# Side-chain swaps in a minibinder against a bacterial cupin

The target was a bacterial cupin type-2 domain-containing protein.

Target sequence: MSDHHRDDQDDAWHRPLRHVRAADLSGDTGQTRGMTRREAVSERTVGSQRLWMGQTHVAPRTSSGDHHHGDSETAIHVLRGRPVFVFARDGEEVRLATEPGDYVFVPPFTPHREENPTDEEAVVVIARSSQEAIVVNLPGLT

Starting binder: NELEELFAEYFAEFSKQVQALLADPNFDAKKTKKEGLKIMEKLKKEFKKASGGHKKLTKIFEKWAKFYIKYMIKEKLR

Modelled complex:
Amino acid sequence: MSDHHRDDQDDAWHRPLRHVRAADLSGDTGQTRGMTRREAVSERTVGSQRLWMGQTHVAPRTSSGDHHHGDSETAIHVLRGRPVFVFARDGEEVRLATEPGDYVFVPPFTPHREENPTDEEAVVVIARSSQEAIVVNLPGLT
Amino acid sequence: NELEELFAEYFAEFSKQVQALLADPNFDAKKTKKEGLKIMEKLKKEFKKASGGHKKLTKIFEKWAKFYIKYMIKEKLR
């Protein structure tokens, strides 16, 4: 006896993997001058509920403003270049110089900025624990 | 951008008041959690009114504030 085929079965166990090709990365987010963020994995692109992931291309001699990302934990992987990440400790700026292959963790609510002090483009991959695109600009690190 | 600046202003005020609780020489985690939630409710309502009843940002404010209270108390107790 042959079994019956179920035509419209859909369940959470058998959802397809979502593939975002590098050539198809979205660049439609708001931008700081000299910084282009390309969205890859998000609720908008693949329906993720928690993870957000993308990459930022930082032009030579470019610095972000001071900011934080709210309740998001942020992981940064340096794909290319030698960006510098700056935060405050005991009222003084601390500079973290990086190179390709390095990782940086930005805790929730932590004021920081990124700089590309070199003459070559920097590229970082960013993963965040939330979907909010809100960046809280600050008057300073302290 | 205008709404995001307003959100940032209200959240900065919220975080300032919670930091004052954390800095109290008689810090108590349970009391700080209770008082932090009261501050959140007050500022959430004020932001909601000031933003013209903006639902999405008001929900984000509550989410961030609740996480902030829990996260900062945990960090202080480390």
């Amino acid at each position: 006896m042959s079994d019956h085929h179920r035509d419209d079965q859909d369940d959470a166990w058998h959802r397809p993997l979502r593939h975002v090709r590098a050539a198809d990365l979205s660049g439609d987010t708001g931008q700081t001058r000299g910084m282009t963020r390309r969205e890859a994995v998000s609720e908008r692109t693949v329906g993720s509920q928690r993870l957000w992931m993308g990459q930022t291309h930082v032009a030579p001699r470019t610095s972000s403003g001071d900011h934080h990302h709210g309740d998001s934990e942020t992981a940064i992987h340096v794909l290319r270049g030698r960006p510098v990440f700056v935060f405050a400790r005991d009222g003084e700026e601390v500079r973290l110089a990086t190179e390709p292959g390095d990782y940086v963790f930005v805790p929730p609510f932590t004021p920081h900025r990124e700089e590309n002090p070199t003459d070559e483009e920097a590229v970082v991959v960013i993963a965040r624990s939330s979907q909010e695109a809100i960046v809280v600009n600050l008057p300073g690190l302290t | 951008n205008e709404l995001e600046e307003l959100f940032a202003e209200y959240f900065a005020e919220f975080s300032k008041q919670v930091q004052a609780l954390l800095a109290d020489p008689n810090f108590d985690a349970k009391k700080t959690k209770k008082e932090g939630l009261k501050i959140m409710e007050k500022l959430k309502k004020e932001f909601k009114k000031a933003s013209g009843g903006h639902k999405k940002l008001t929900k984000i404010f509550e989410k961030w504030a609740k996480f902030y209270i829990k996260y900062m108390i945990k960090e202080k107790l480390r």

All structures and binding effects described here were computed, and none was measured.

## Step 1: A8S

The starting binder was the first parent sequence, the design against which a swap was judged. Its A8, in helix 1, only grazed target V136. With A8S, predicted binding was essentially unchanged, and alanine stayed. The serine rested against V136, while binder F7 reached target I134 and binder F11 reached target H68, without evident benefit.

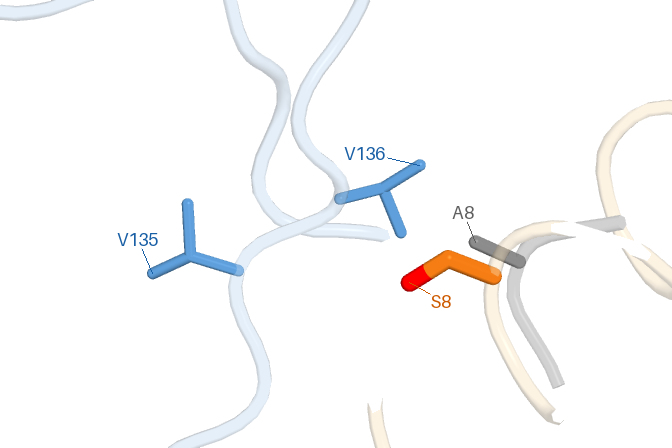
Binder swap A8S beside target V135 and V136, with the old side chain gray, the new one orange and target residues blue. Throughout, dashed lines are the polar contacts of just the one model drawn; the discussion ignores those that don't recur across predictions.

## Step 2: W64F

Binder W64, in helix 3, lay against target H69, G70, D71, F109, I134 and V136 and hydrogen-bonded to D71. W64F came out behind in the prediction and was dropped. No reliable bound arrangement emerged, perhaps because phenylalanine lacks both the breadth of the indole ring and its NH donor.

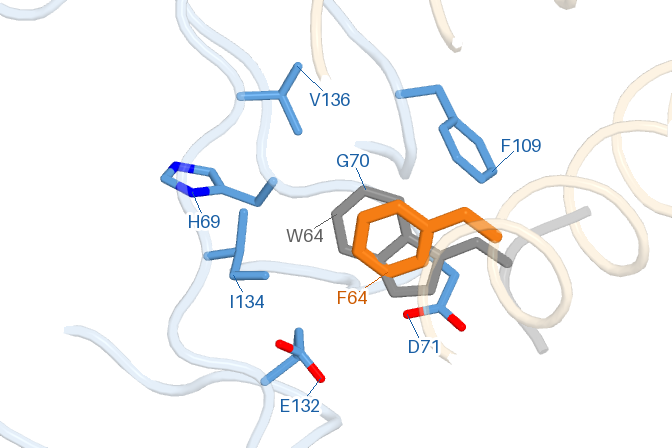
Binder swap W64F among target H69, G70, D71, F109, E132, I134 and V136.

## Step 3: A12V

A12V replaced a helix 1 alanine that had no lasting contact with the target. It was predicted to improve binding and entered the parent sequence. The valine just brushed target V136 and L138, but binder F7, A8 and F11 now met target I134, V136 and H68, respectively. Extra nonpolar bulk may have helped seat the helix, although similar contacts had brought no gain in step 1.

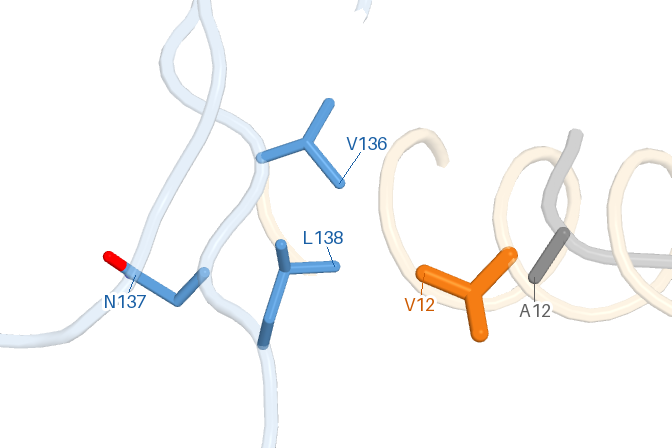
Binder swap A12V near target V136, N137 and L138.

## Step 4: A8V, L57E and F67W

Binder A8 rested on target V136, while in helix 3, L57 skimmed target I134 and F67 covered target D71, P108 and F109. Together, A8V, L57E and F67W greatly reduced predicted binding, and none was kept. The complex could not be modelled with confidence. Crowding at 8 or 67, or a charge beside I134, might have been responsible.

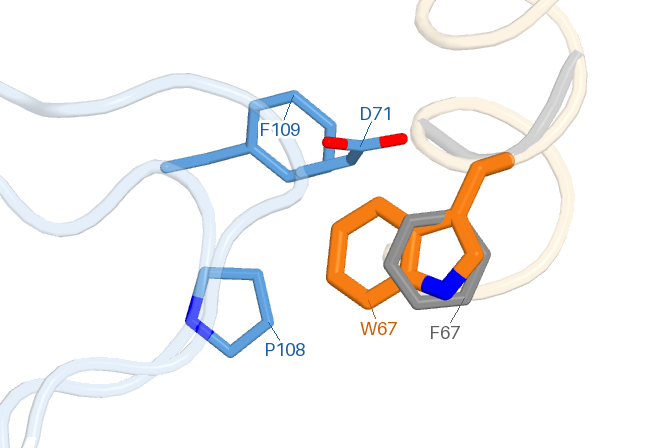
Binder swap F67W, overlaid on the earlier design's pose, with target D71, P108 and F109.

## Step 5: W64F

W64F was tried again, now alongside V12, with the tryptophan still spanning its broad target patch and bonding to D71. The swap was expected to hurt, so W64 remained. Phenylalanine touched only target G70 and D71, without the hydrogen bond, supporting the inference from step 2. New contacts from binder L57 to target I134 and binder Y71 to target F109 did not compensate.

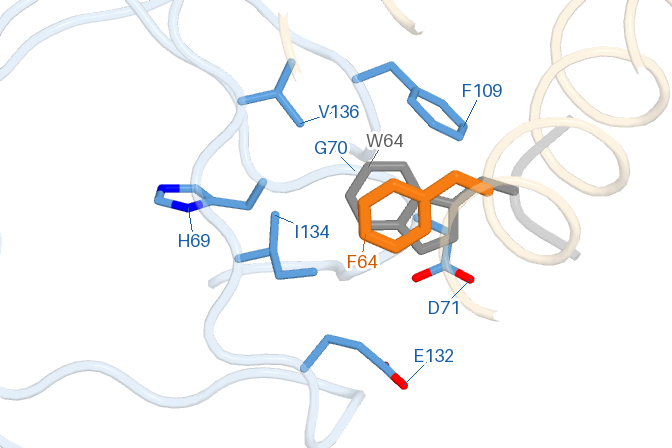
Binder swap W64F with target H69, G70, D71, F109, E132, I134 and V136.

## Step 6: E4N, V12L and Y71A

In helix 1, E4 lightly touched target I134 and V12 brushed V136 and L138; in helix 3, Y71 leaned on target P108. The combination of E4N, V12L and Y71A came out far behind in the prediction and was discarded. N4 met I134 and L12 met V136, but A71 had no steady partner. Binder I60, K63 and M72 also lost their links to target I134, E132 and F109, respectively. Removing the tyrosine ring may have loosened helix 3, but no swap was tested alone.

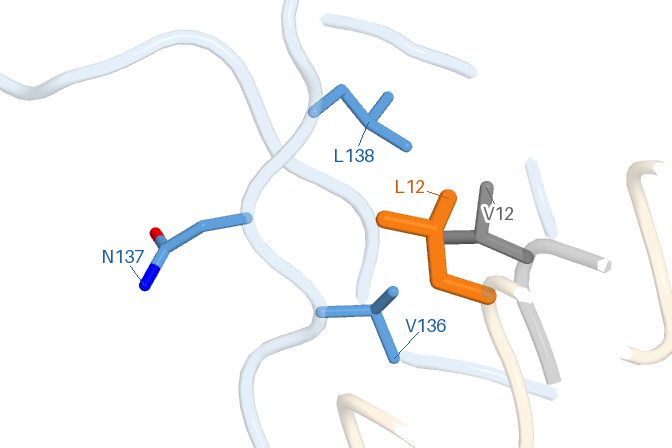
Binder swap V12L near target V136, N137 and L138.

## Step 7: A8N

A8N put an amide where the binder's methyl group met target V136. Predicted binding was sharply reduced, and the parent sequence stood. Asparagine still touched V136, so the contacts did not explain the loss. Since serine had been tolerated, size seemed a likelier cause than polarity alone.

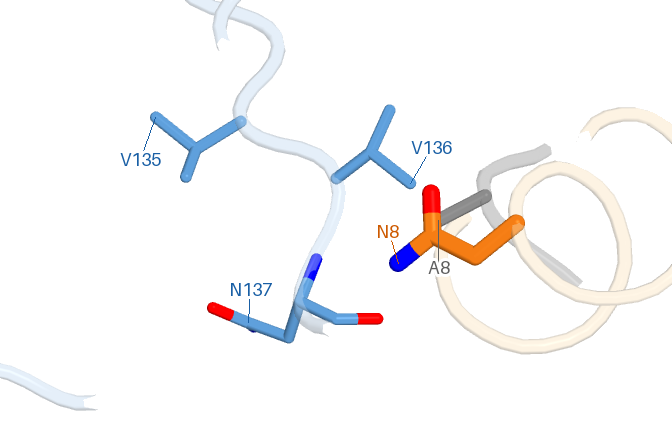
Binder swap A8N beside target V135, V136 and N137.

## Step 8: A8P, F11Y and Y71W

A8P, F11Y and Y71W altered binder residues that contacted target V136, the H68 and F109 rings, and P108, respectively. The set was predicted to impair binding severely and was rejected. No dependable pose was found. Proline could have disrupted helix 1, though either enlarged aromatic might also have fitted poorly.

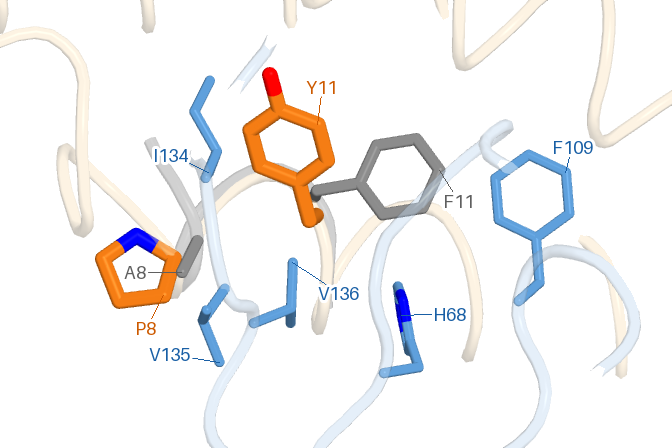
Binder swaps F11Y and A8P, overlaid on the earlier design's pose, with target H68, F109, I134, V135 and V136.

## Step 9: A8K and F11N

A8K and F11N replaced the binder's methyl against target V136 and its ring against target H68 and F109. This pair was expected to hurt greatly and was not retained. The binder's placement was again uncertain. A long, charged side chain in a close space and the loss of an aromatic surface were both plausible causes.

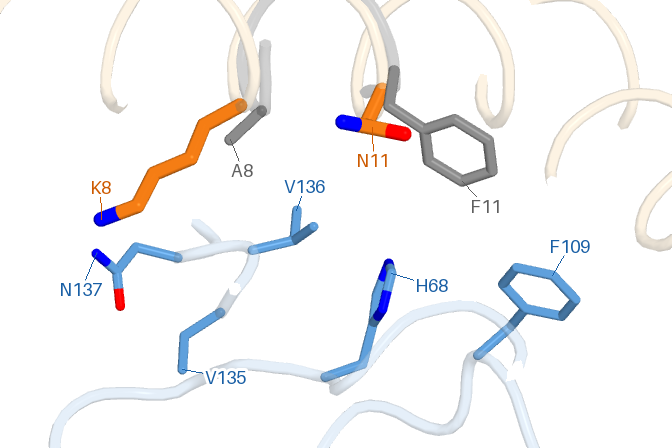
Binder swaps F11N and A8K, overlaid on the earlier design's pose, with target H68, F109, V135, V136 and N137.

## Step 10: S15E

Binder S15, farther along helix 1, made no persistent target contact. S15E came out ahead in the prediction and was carried forward. Glutamate lay against target H68 and hydrogen-bonded to it, suggesting that the longer side chain brought an acceptor within reach of the histidine.

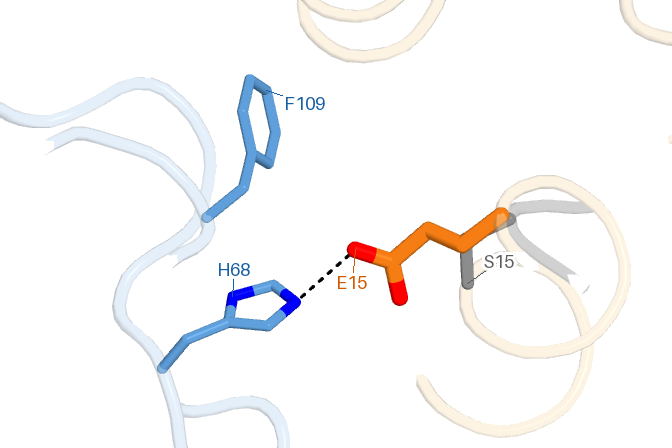
Binder swap S15E near target H68 and F109.

## Step 11: A8S and F67T

A8S was paired with F67T, changing the binder's contact with target V136 and its ring over target D71, P108 and F109. Predicted binding was improved, and both joined the parent sequence. S8 touched V136 and N137 and hydrogen-bonded to the N137 backbone, while T67 kept D71 and F109. Binder F11 gained target V136 and binder V12 gained target P139, although binder M72 drew back from F109. A smaller residue at 67 may have let helix 1 settle differently, but the swaps were not separated on this parent.

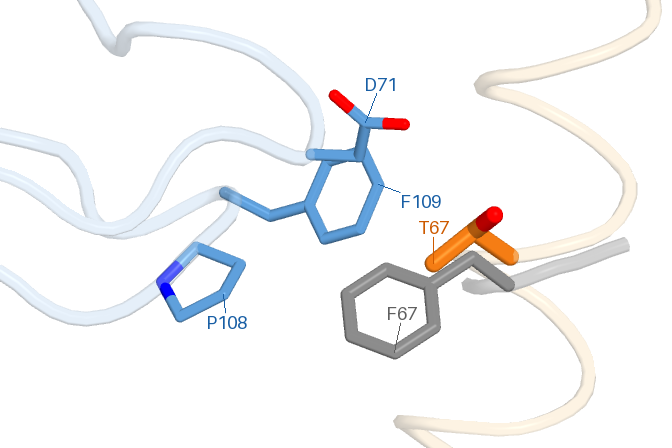
Binder swap F67T with target D71, P108 and F109.

## Step 12: S8D

S8D replaced the binder serine that touched target V136 and bonded to the N137 backbone. It was predicted to impair binding, so serine stayed. Aspartate kept that bond and added another to N137, yet binder E4, F11 and V12 lost target I134, V136 and P139, respectively. The larger, charged group probably shifted the helix, at a cost the extra bond could not repay.

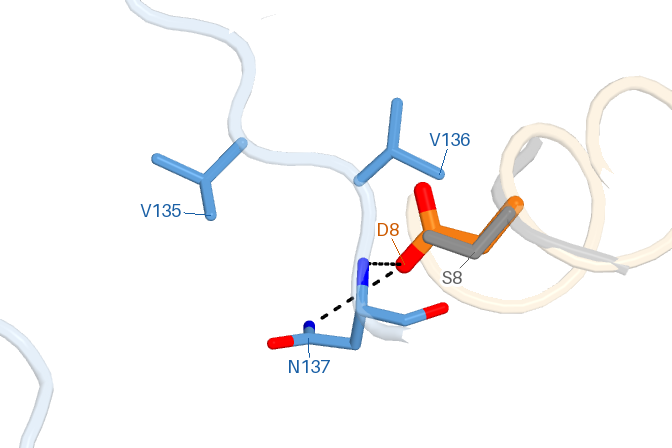
Binder swap S8D beside target V135, V136 and N137.

## Step 13: I60Q

Binder I60, in helix 3, nestled against target E132 and I134. I60Q came out behind in the prediction and was set aside. Glutamine held no stable contact, although binder F7 gained target V136. A flexible amide was probably a poor substitute for branched hydrocarbon next to I134.

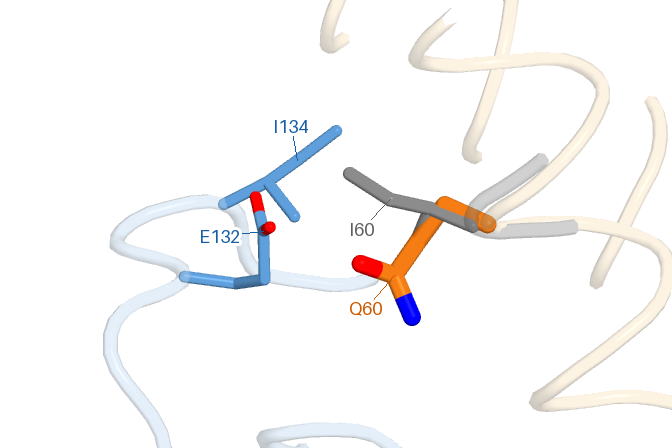
Binder swap I60Q near target E132 and I134.

## Step 14: M72T

Binder M72, in helix 3, by now only skimmed target F109. M72T left predicted binding about the same, and the parent sequence kept methionine. Threonine made no steady contact, while binder Y71 picked up F109, suggesting that position 72 contributed little.

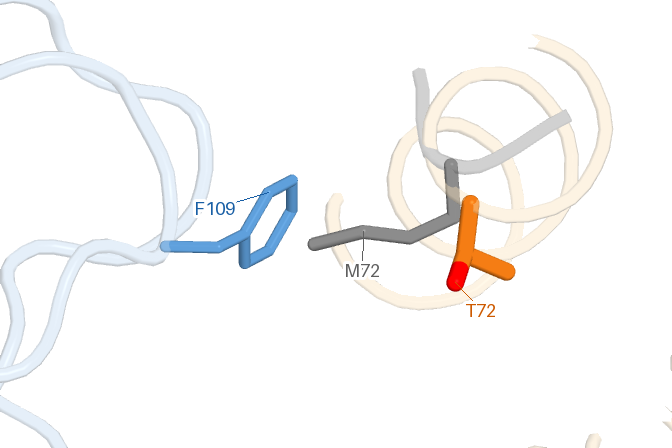
Binder swap M72T near target F109.

## Step 15: D28S, K63R and T67N

Binder D28 sat in a loop without a regular target partner; in helix 3, K63 formed salt bridges with target D71 and E132, and T67 touched D71 and F109. Made together, D28S, K63R and T67N were expected to help, and all were adopted. S28 remained unengaged, R63 preserved the salt bridges, and N67 kept threonine's contacts while adding a hydrogen bond to D71. Binder Y71 also reached F109. Better polar pairing around D71 was a plausible reason, though no single swap could be credited.

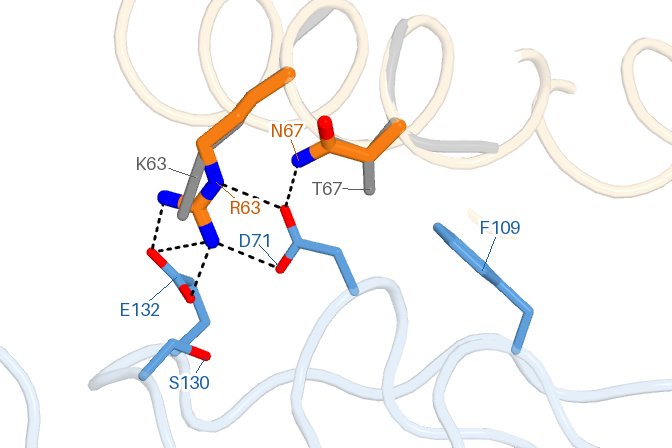
Binder swaps T67N and K63R with target D71, F109, S130 and E132.

## Step 16: R63F

R63F exchanged the binder's salt-bridge partner for target D71 and E132 for a neutral ring. Predicted binding fell steeply, and arginine was retained. Phenylalanine merely rested on D71. Binder W64 gained target F109 but lost its hydrogen bond to D71, and binder E4 left target I134. The acidic patch apparently needed a positive partner, which both lysine and arginine had supplied.

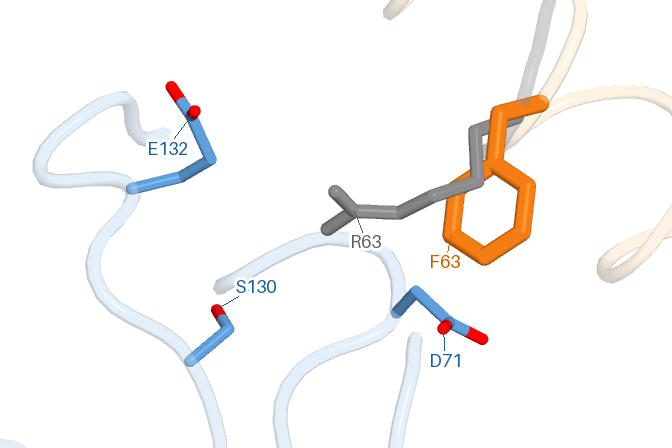
Binder swap R63F with target D71, S130 and E132.

## Step 17: V12E

V12E placed an acid where the binder's valine leaned on target P139. It came out far behind in the prediction and was not kept. Glutamate touched target V136 instead, binder S8 moved its backbone hydrogen bond from target N137 to V135, and binder F11 lost V136. Binder W64 also formed a hydrogen bond to target E132. A charge beside this nonpolar stretch probably displaced helix 1.

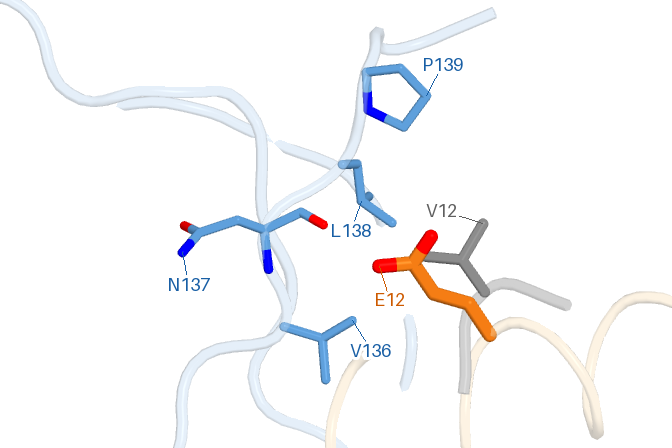
Binder swap V12E near target V136, N137, L138 and P139.

## What the predictions favored

The best design came from step 15 and differed from the start by A8S, A12V, S15E, D28S, K63R and F67N. It came out far ahead of the starting binder in the prediction, with a confidently modelled interface.

Final binder: NELEELFSEYFVEFEKQVQALLADPNFSAKKTKKEGLKIMEKLKKEFKKASGGHKKLTKIFERWAKNYIKYMIKEKLR

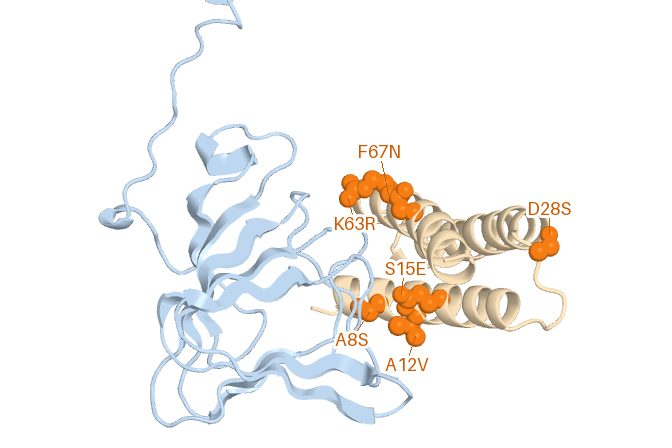
The whole final complex, with the target pale blue, the binder pale orange and side chains that differ from the start as orange spheres.

Against this site, built from target loops, the predictions favored a binder whose helix 3 combined packing with polar pairing. Position 64 called for tryptophan, with its broad ring and hydrogen bond to target D71, and position 63 for a positive charge facing target D71 and E132. Position 60 preferred isoleucine to glutamine against target I134. Asparagine suited position 67, though it was tested only alongside other swaps. Binder Y68 and Y71 covered target F109, with Y71 also meeting P108, but their individual worth was not established.

On helix 1, the predictions favored a very small residue at 8, a compact nonpolar one at 12 beside target P139, and glutamate at 15 for target H68. Binder F11 lay against target H68, F109 and V136, and was never changed alone. The swaps to avoid, by these predictions, were those that enlarged position 8 beyond serine, put an acid at 12, made 60 polar, removed the charge at 63 or shrank the ring at 64.